# Mutating a minibinder against an Oenococcus oeni double-stranded beta-helix related protein

Target sequence: MISRKKDRKIIYRQDSAHTVQDILTPDFMRTHIKLLMMDLKPHSVTTKSYYVHEDKEELAVVMSGTTQVEMNAKEYSLQEGDVVRIPPYVKHRFLNRSNLIAHVLFVLTPKI

Starting binder sequence: NKFKGLSRITLIAIIAALARKNGVDFEEAAEKLQKFTQEELAELLEKALSKGMSKEEFLKALNSK

The two are predicted to dock like this:
Amino acid sequence: MISRKKDRKIIYRQDSAHTVQDILTPDFMRTHIKLLMMDLKPHSVTTKSYYVHEDKEELAVVMSGTTQVEMNAKEYSLQEGDVVRIPPYVKHRFLNRSNLIAHVLFVLTPKI
Amino acid sequence: NKFKGLSRITLIAIIAALARKNGVDFEEAAEKLQKFTQEELAELLEKALSKGMSKEEFLKALNSK
Repeated sequence: MISRKKDRKIIYRQDSAHTVQDILTPDFMRTHIKLLMMDLKPHSVTTKSYYVHEDKEELAVVMSGTTQVEMNAKEYSLQEGDVVRIPPYVKHRFLNRSNLIAHVLFVLTPKI
Repeated sequence: NKFKGLSRITLIAIIAALARKNGVDFEEAAEKLQKFTQEELAELLEKALSKGMSKEEFLKALNSK
């Protein structure tokens, strides 16, 4: 069996409700952004508490399915193709109230 | 187009991730997308998210440059 570097997934986080994978990027983008792909199971939440990113902006892109993001004690529903910006220091979490798995791309950038 | 405010690097990242989900190698897609203008990338992303794109459609678009 050959395990090629480009075929391996780098698991950033995993639990029963979701998996977050680090996406390996080519050199020209590596110093500008970090990419994470999340799979979020139906009827689940990423955390019972909240995430906070210091010194980074986050874009979340709904690649397929639907998801909800809770920010500043408000919940927003996101459909496939929607993009949300989460500023630094904003508490947030993601939820999936639907019957379909949600795939969300996160773009993290301190400089964009 | 709602994506016109995004940088070229961010647009390339999103499109390459979509291509990867549809069976195209991420690095291959990302490198080919470097030939596209920011406006072309924003339009391609809108097409990919609104209508969907198959592996063959991604490869055709990527190789059009």

Every effect on binding described here comes from computation on modelled structures, and none from a measurement.

## Candidate 1: I12R

The starting binder is the initial template. Its I12, in helix 1, rests against the target's loop residues F28 and M29. With arginine there, computed binding goes down sharply, and the binder cannot be placed reliably on the target. A long, charged side chain is probably a poor partner for this nonpolar pair.

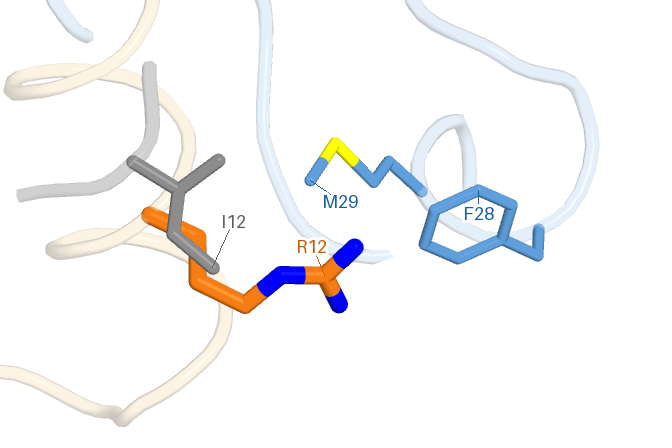
I12R beside target F28 and M29, with the old side chain in gray, the new one in orange and target residues in blue. The close-ups each come from a single predicted structure, whose polar contacts are dashed; the text follows the consensus of the predictions, so the two can differ.

## Candidate 2: K2Q, I14E, A30R

Binder K2 has no consistent partner, I14 in helix 1 contacts target V61 and L105, and A30 in helix 2 meets target P26 and F28. Computed binding goes far down, leaving the pose uncertain. Both I14E and A30R bring charge to nonpolar contacts, so either could be responsible.

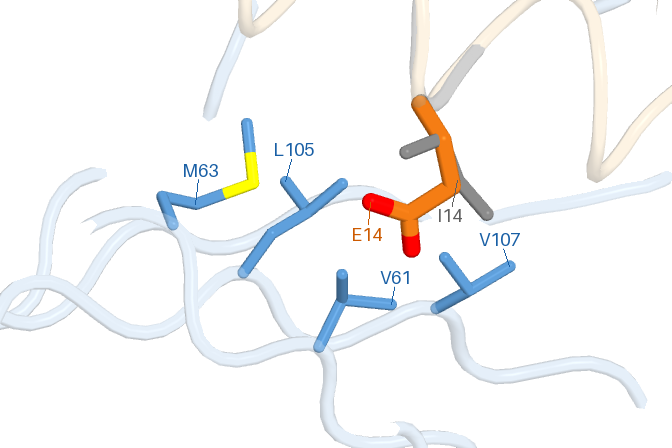
I14E, laid onto the template's pose, with target V61, M63, L105 and V107.

## Candidate 3: A13P, D25F, Q34E

In the template, A13 touches target L35, Q34 lies against target F28, and the loop residue D25 makes no lasting contact. These mutations send computed binding steeply down, with no dependable model of the complex. Proline lacks the backbone NH that helix 1 needs and is a natural suspect, although its effect is not isolated.

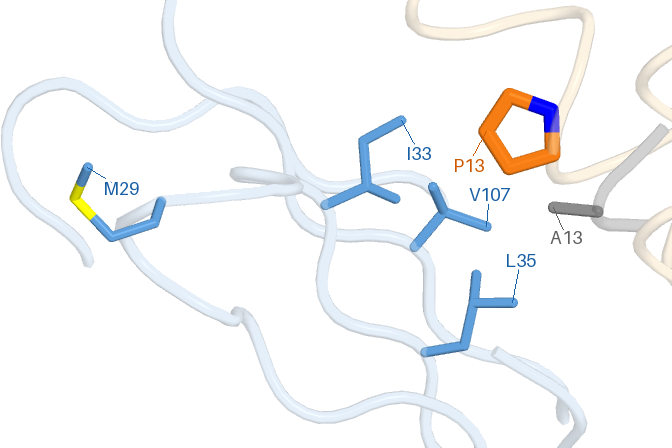
A13P near target M29, I33, L35 and V107.

## Candidate 4: I14R

This mutation changes only the binder isoleucine that meets V61 and L105 on the target's strands. Computed binding goes down heavily, and the binder has no well-defined placement. Arginine would lose contact with water against these aliphatic side chains and find no countercharge in them, which may explain the loss.

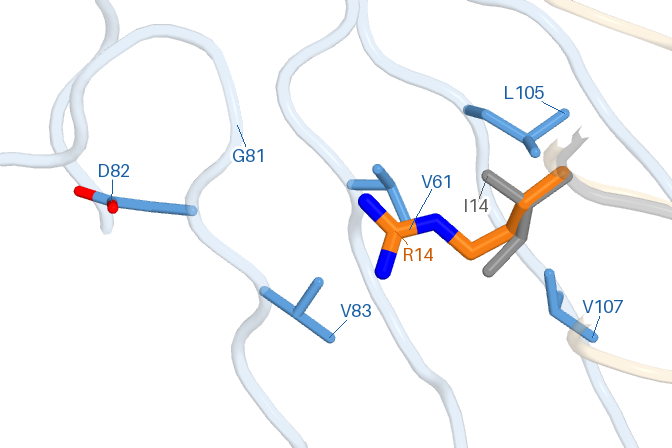
I14R, overlaid on the template's pose, among target V61, G81, D82, V83, L105 and V107.

## Candidate 5: L6A

Binder L6 sits in the loop before helix 1 and leans on target L59. When it is trimmed to alanine, computed binding goes down by a wide margin and the pose becomes unreliable. A methyl group presumably cannot fill the space that leucine occupies, suggesting that this loop does real work at the interface.

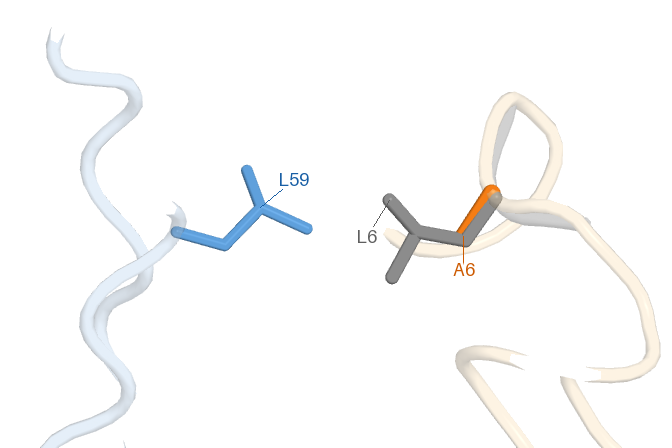
L6A, superimposed on the template's pose, next to target L59.

## Candidate 6: E27D

E27, in the binder's helix 2, touches target P26. Aspartate keeps the charge and is one methylene shorter. Computed binding goes far down, and no trustworthy pose emerges. The original contact does not readily explain so large a response to so small a change.

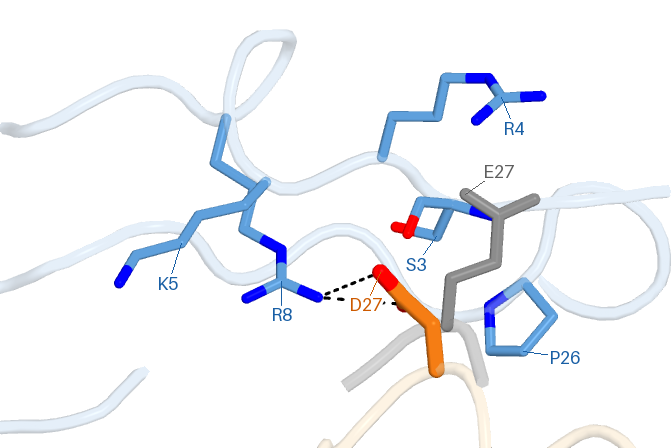
E27D with target S3, R4, K5, R8 and P26.

## Candidate 7: A13P, A17V, E31N

Binder A13 and A17, a turn apart in helix 1, contact target L35 and L105 respectively, while E31 only grazes target P26 and F28. Down goes computed binding, by a large amount, and the binder's position is unresolved. Proline and the beta-branched valine are both less comfortable in a helix than alanine, though the blame cannot be divided among the mutations.

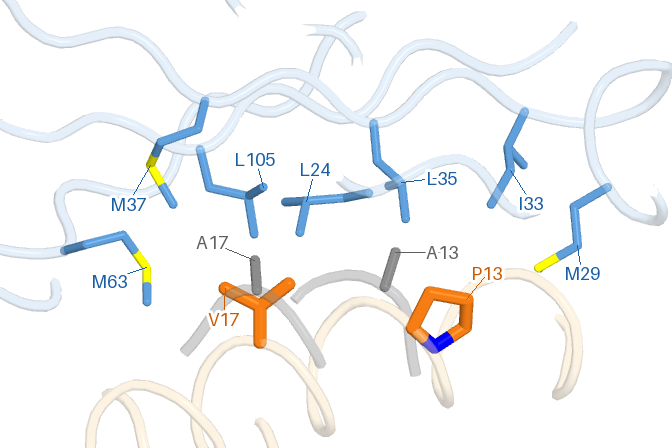
A13P and A17V facing target L24, M29, I33, L35, M37, M63 and L105.

## Candidate 8: F3E, I9V, K21R

The binder's F3 covers target V83, I9 nestles against target F28, M29 and I33, and K21 brushes target S64. Computed binding goes down markedly, without a credible docked arrangement. F3E trades an aromatic contact for a charge and I9V removes nonpolar surface. Either is a plausible cause, and K21R cannot be judged separately.

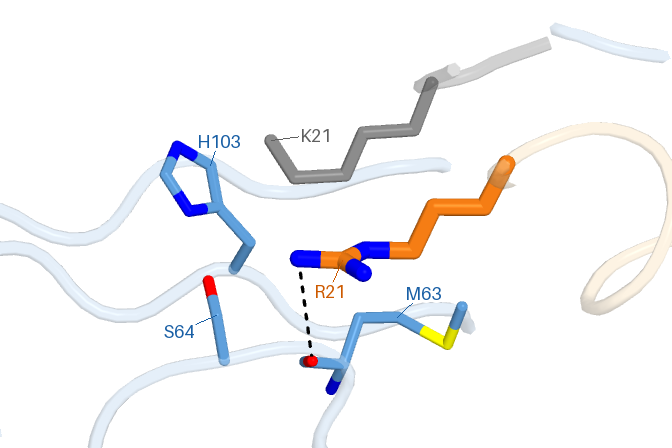
K21R near target M63, S64 and H103.

## Candidate 9: I9R, T10M, K21L

Binder I9, with its contacts to target F28, M29 and I33, changes alongside two residues that are only lightly engaged: T10 near target L59 and V107, and K21 near target S64. For this candidate, computed binding goes a long way down and the pose is in doubt. Arginine in the nonpolar site of I9 may be the cause, but the other mutations could contribute.

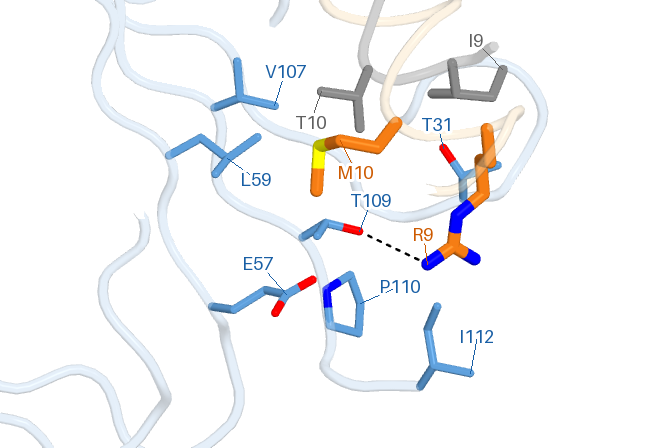
I9R and T10M with target T31, E57, L59, V107, T109, P110 and I112.

## Candidate 10: A13F, I14F, D25W

Aromatic rings replace binder A13, which touches target L35, I14, which touches target V61 and L105, and D25, which has no regular partner. Computed binding goes down severely, and the model cannot settle on a pose. Adjacent phenylalanines may be too bulky for helix 1 to lie close to the target's strands.

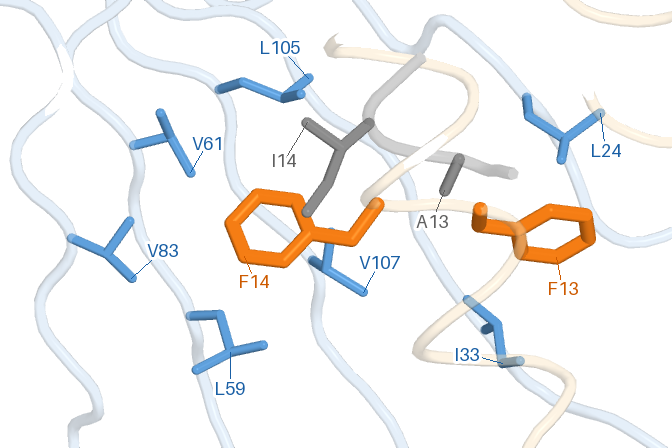
I14F and A13F with target L24, I33, L59, V61, V83, L105 and V107.

## Candidate 11: I14F

Here phenylalanine replaces binder I14, the partner of target V61 and L105, with no accompanying mutation. Computed binding goes far down, again with an uncertain pose. Because a nonpolar ring fares as poorly as arginine, the site seems to select for size and shape as well as hydrophobicity.

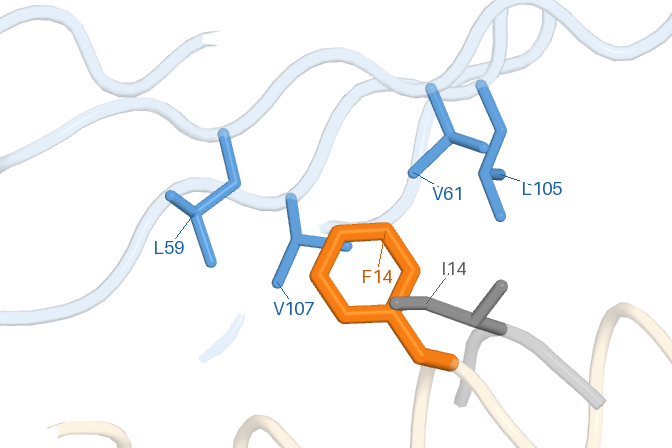
I14F against target L59, V61, L105 and V107.

## Candidate 12: I9Y

Tyrosine takes the place of binder I9, which contacts target F28, M29 and I33. Computed binding goes up, and this candidate becomes the template.

Y9 keeps F28 and M29, gives up I33, and reaches target H32, which it both touches and hydrogen-bonds. Elsewhere, binder F26 loses its contact with target M29. Tyrosine probably suits the site because its ring preserves the nonpolar packing while its length and polar tip bring the histidine within reach.

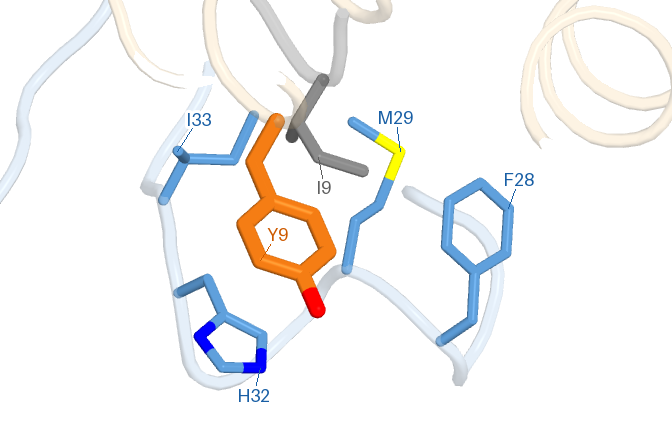
I9Y with target F28, M29, H32 and I33.

## Candidate 13: Y9F, A13L, Q34G

In the new template, Y9 meets target F28 and M29 and hydrogen-bonds to target H32, A13 touches target L35, and Q34 touches target F28. With all three replaced, computed binding goes down steeply and the binder's placement is unclear. Y9F removes the hydroxyl, A13L may crowd the interface, and Q34G strips a contacting side chain from helix 2. The result therefore does not show that the hydrogen bond is essential.

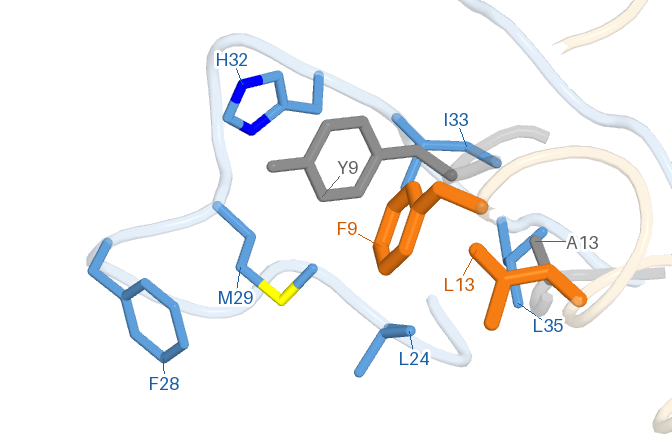
Y9F and A13L near target L24, F28, M29, H32, I33 and L35.

## Candidate 14: A17S

The methyl group of binder A17 sits against target L105, and serine adds just a hydroxyl to it. Computed binding goes down a great deal, with no reliable pose to inspect. The likely cost is burying a polar group against a leucine that cannot hydrogen-bond with it. Serine is also a weaker helix former.

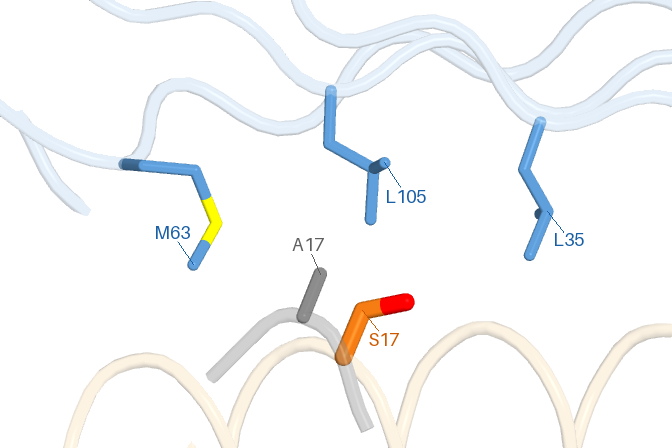
A17S with target L35, M63 and L105.

## Candidate 15: L18I

Binder L18, in helix 1, lies against target M63. Its isomer isoleucine makes computed binding go down, clearly but less drastically than the earlier losses. The complex still holds a pose, in which I18 only skims M63. Branching closer to the backbone seems to put the bulk where it meets the methionine less well.

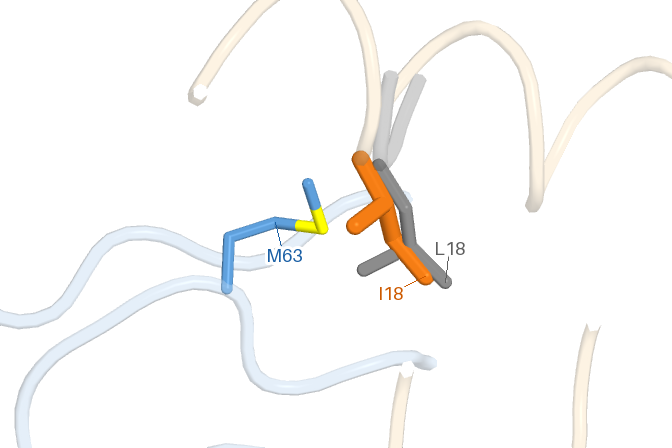
L18I beside target M63.

## Candidate 16: L18Q, E31K, L59E

In the template, L18 contacts target M63 and E31 now contacts target F28. The binder's own L59, in helix 4, has no stable contact with the target. Computed binding goes down sharply.

Q18 still reaches M63, K31 makes only glancing contact with F28, and E59 remains away from the interface. A polar amide may be a worse partner for methionine even when the contact survives. The charge reversal at position 31 or an effect of L59E on the binder's fold could also matter.

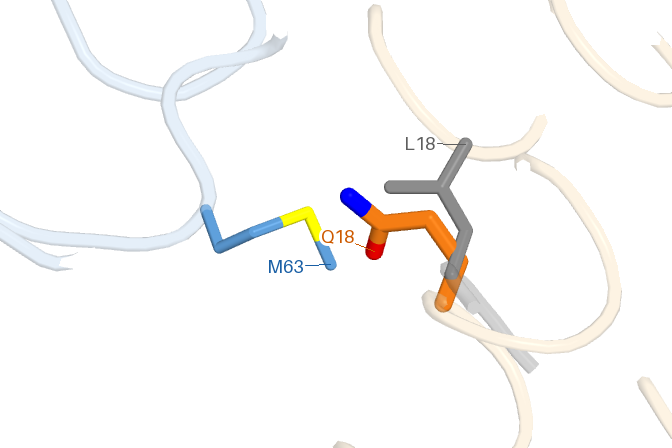
L18Q beside target M63.

## Candidate 17: T10V, A13G, E27D

In the template, T10 rests on target V107, A13 on target L35 and E27 on target P26. Computed binding goes up, and all three mutations join Y9 in the template.

V10 keeps V107 and D27 keeps P26, while G13 is only in faint contact with target M29, I33 and L35. Binder I14 gains contacts with target L105 and V107, and Y9 loses its hydrogen bond to target H32. One reading is that valine offers V107 a methyl in place of a hydroxyl, while glycine lets helix 1 settle more closely around I14. No mutation can be credited individually. E27D, so costly alone in the starting binder, is tolerated here, so its effect appears to depend on the surrounding sequence.

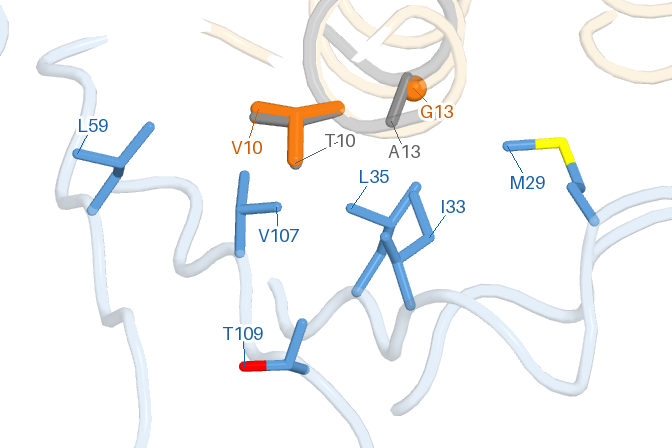
T10V and A13G with target M29, I33, L35, L59, V107 and T109.

## Candidate 18: I14F

Binder I14 now contacts target V61, L105 and V107, and phenylalanine is tried in this updated setting. Computed binding goes far down, and the pose is no longer dependable. The neighboring glycine evidently does not make the ring acceptable, which supports the inference that this site fits isoleucine's shape.

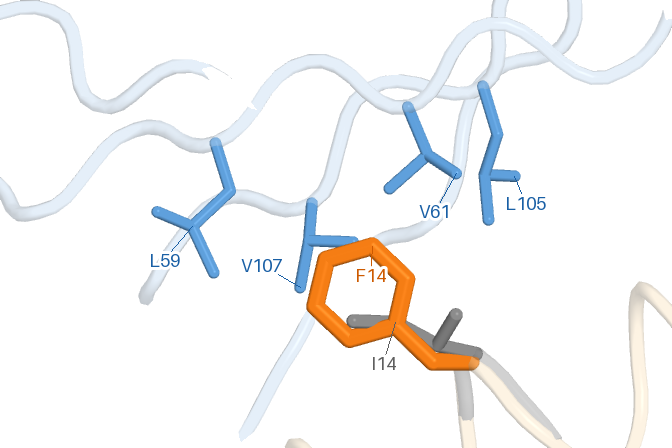
I14F, laid onto the template's pose, with target L59, V61, L105 and V107.

## The final design

The best design is candidate 17, which carries I9Y, T10V, A13G and E27D. Its computed binding is far above that of the starting binder, and its interface is modelled with confidence.

Final binder sequence: NKFKGLSRYVLIGIIAALARKNGVDFDEAAEKLQKFTQEELAELLEKALSKGMSKEEFLKALNSK

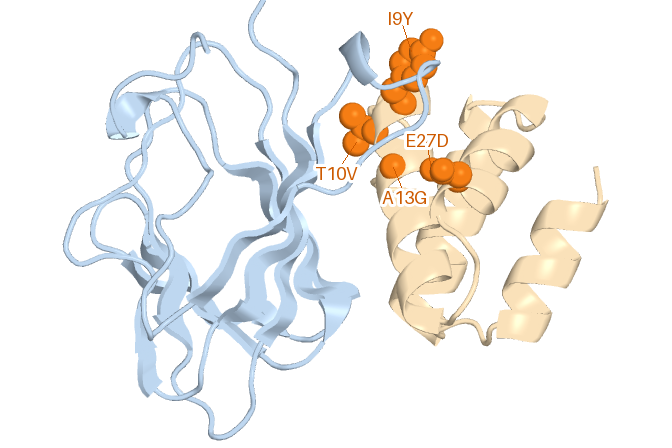
The whole final complex, with the target in pale blue, the binder in pale orange and side chains that differ from the start as orange spheres.

## What this target wants from a binder

The predictions favor a closely fitted, mostly nonpolar face on helix 1. Against the target's strands, that means isoleucine at binder position 14 for V61, L105 and V107, alanine at 17 for L105, and leucine at 18 for M63. Just ahead of the helix, leucine at 6 is preferred to alanine for target L59. Valine at 10 and glycine at 13 belong to the best design, though they are supported only as a set with D27.

On the target's loop, the predictions favor nonpolar cover for F28 and M29, supplied by binder I12 and Y9. Tyrosine also reaches target H32, but that hydrogen bond is absent from the final model and appears dispensable.

Other contacts in the final model are never probed by a single mutation, so their importance is less certain. Binder F26 meets target I23, T25, P26 and L35, A30 meets P26 and F28, and Q34 meets F28. Binder F3 and L49 touch target V83 and G81 respectively. Binder K21 forms a salt bridge with target E80 and a hydrogen bond to the backbone of target M63.

The clearest things to avoid in the binder are arginine at 12 or 14, phenylalanine at 14, serine at 17, isoleucine at 18 and alanine at 6. Every candidate with proline or a large side chain at 13 also loses computed binding, although always alongside other mutations. Even conservative swaps can be costly, and E27D shows that a prediction made in one template may not hold in another.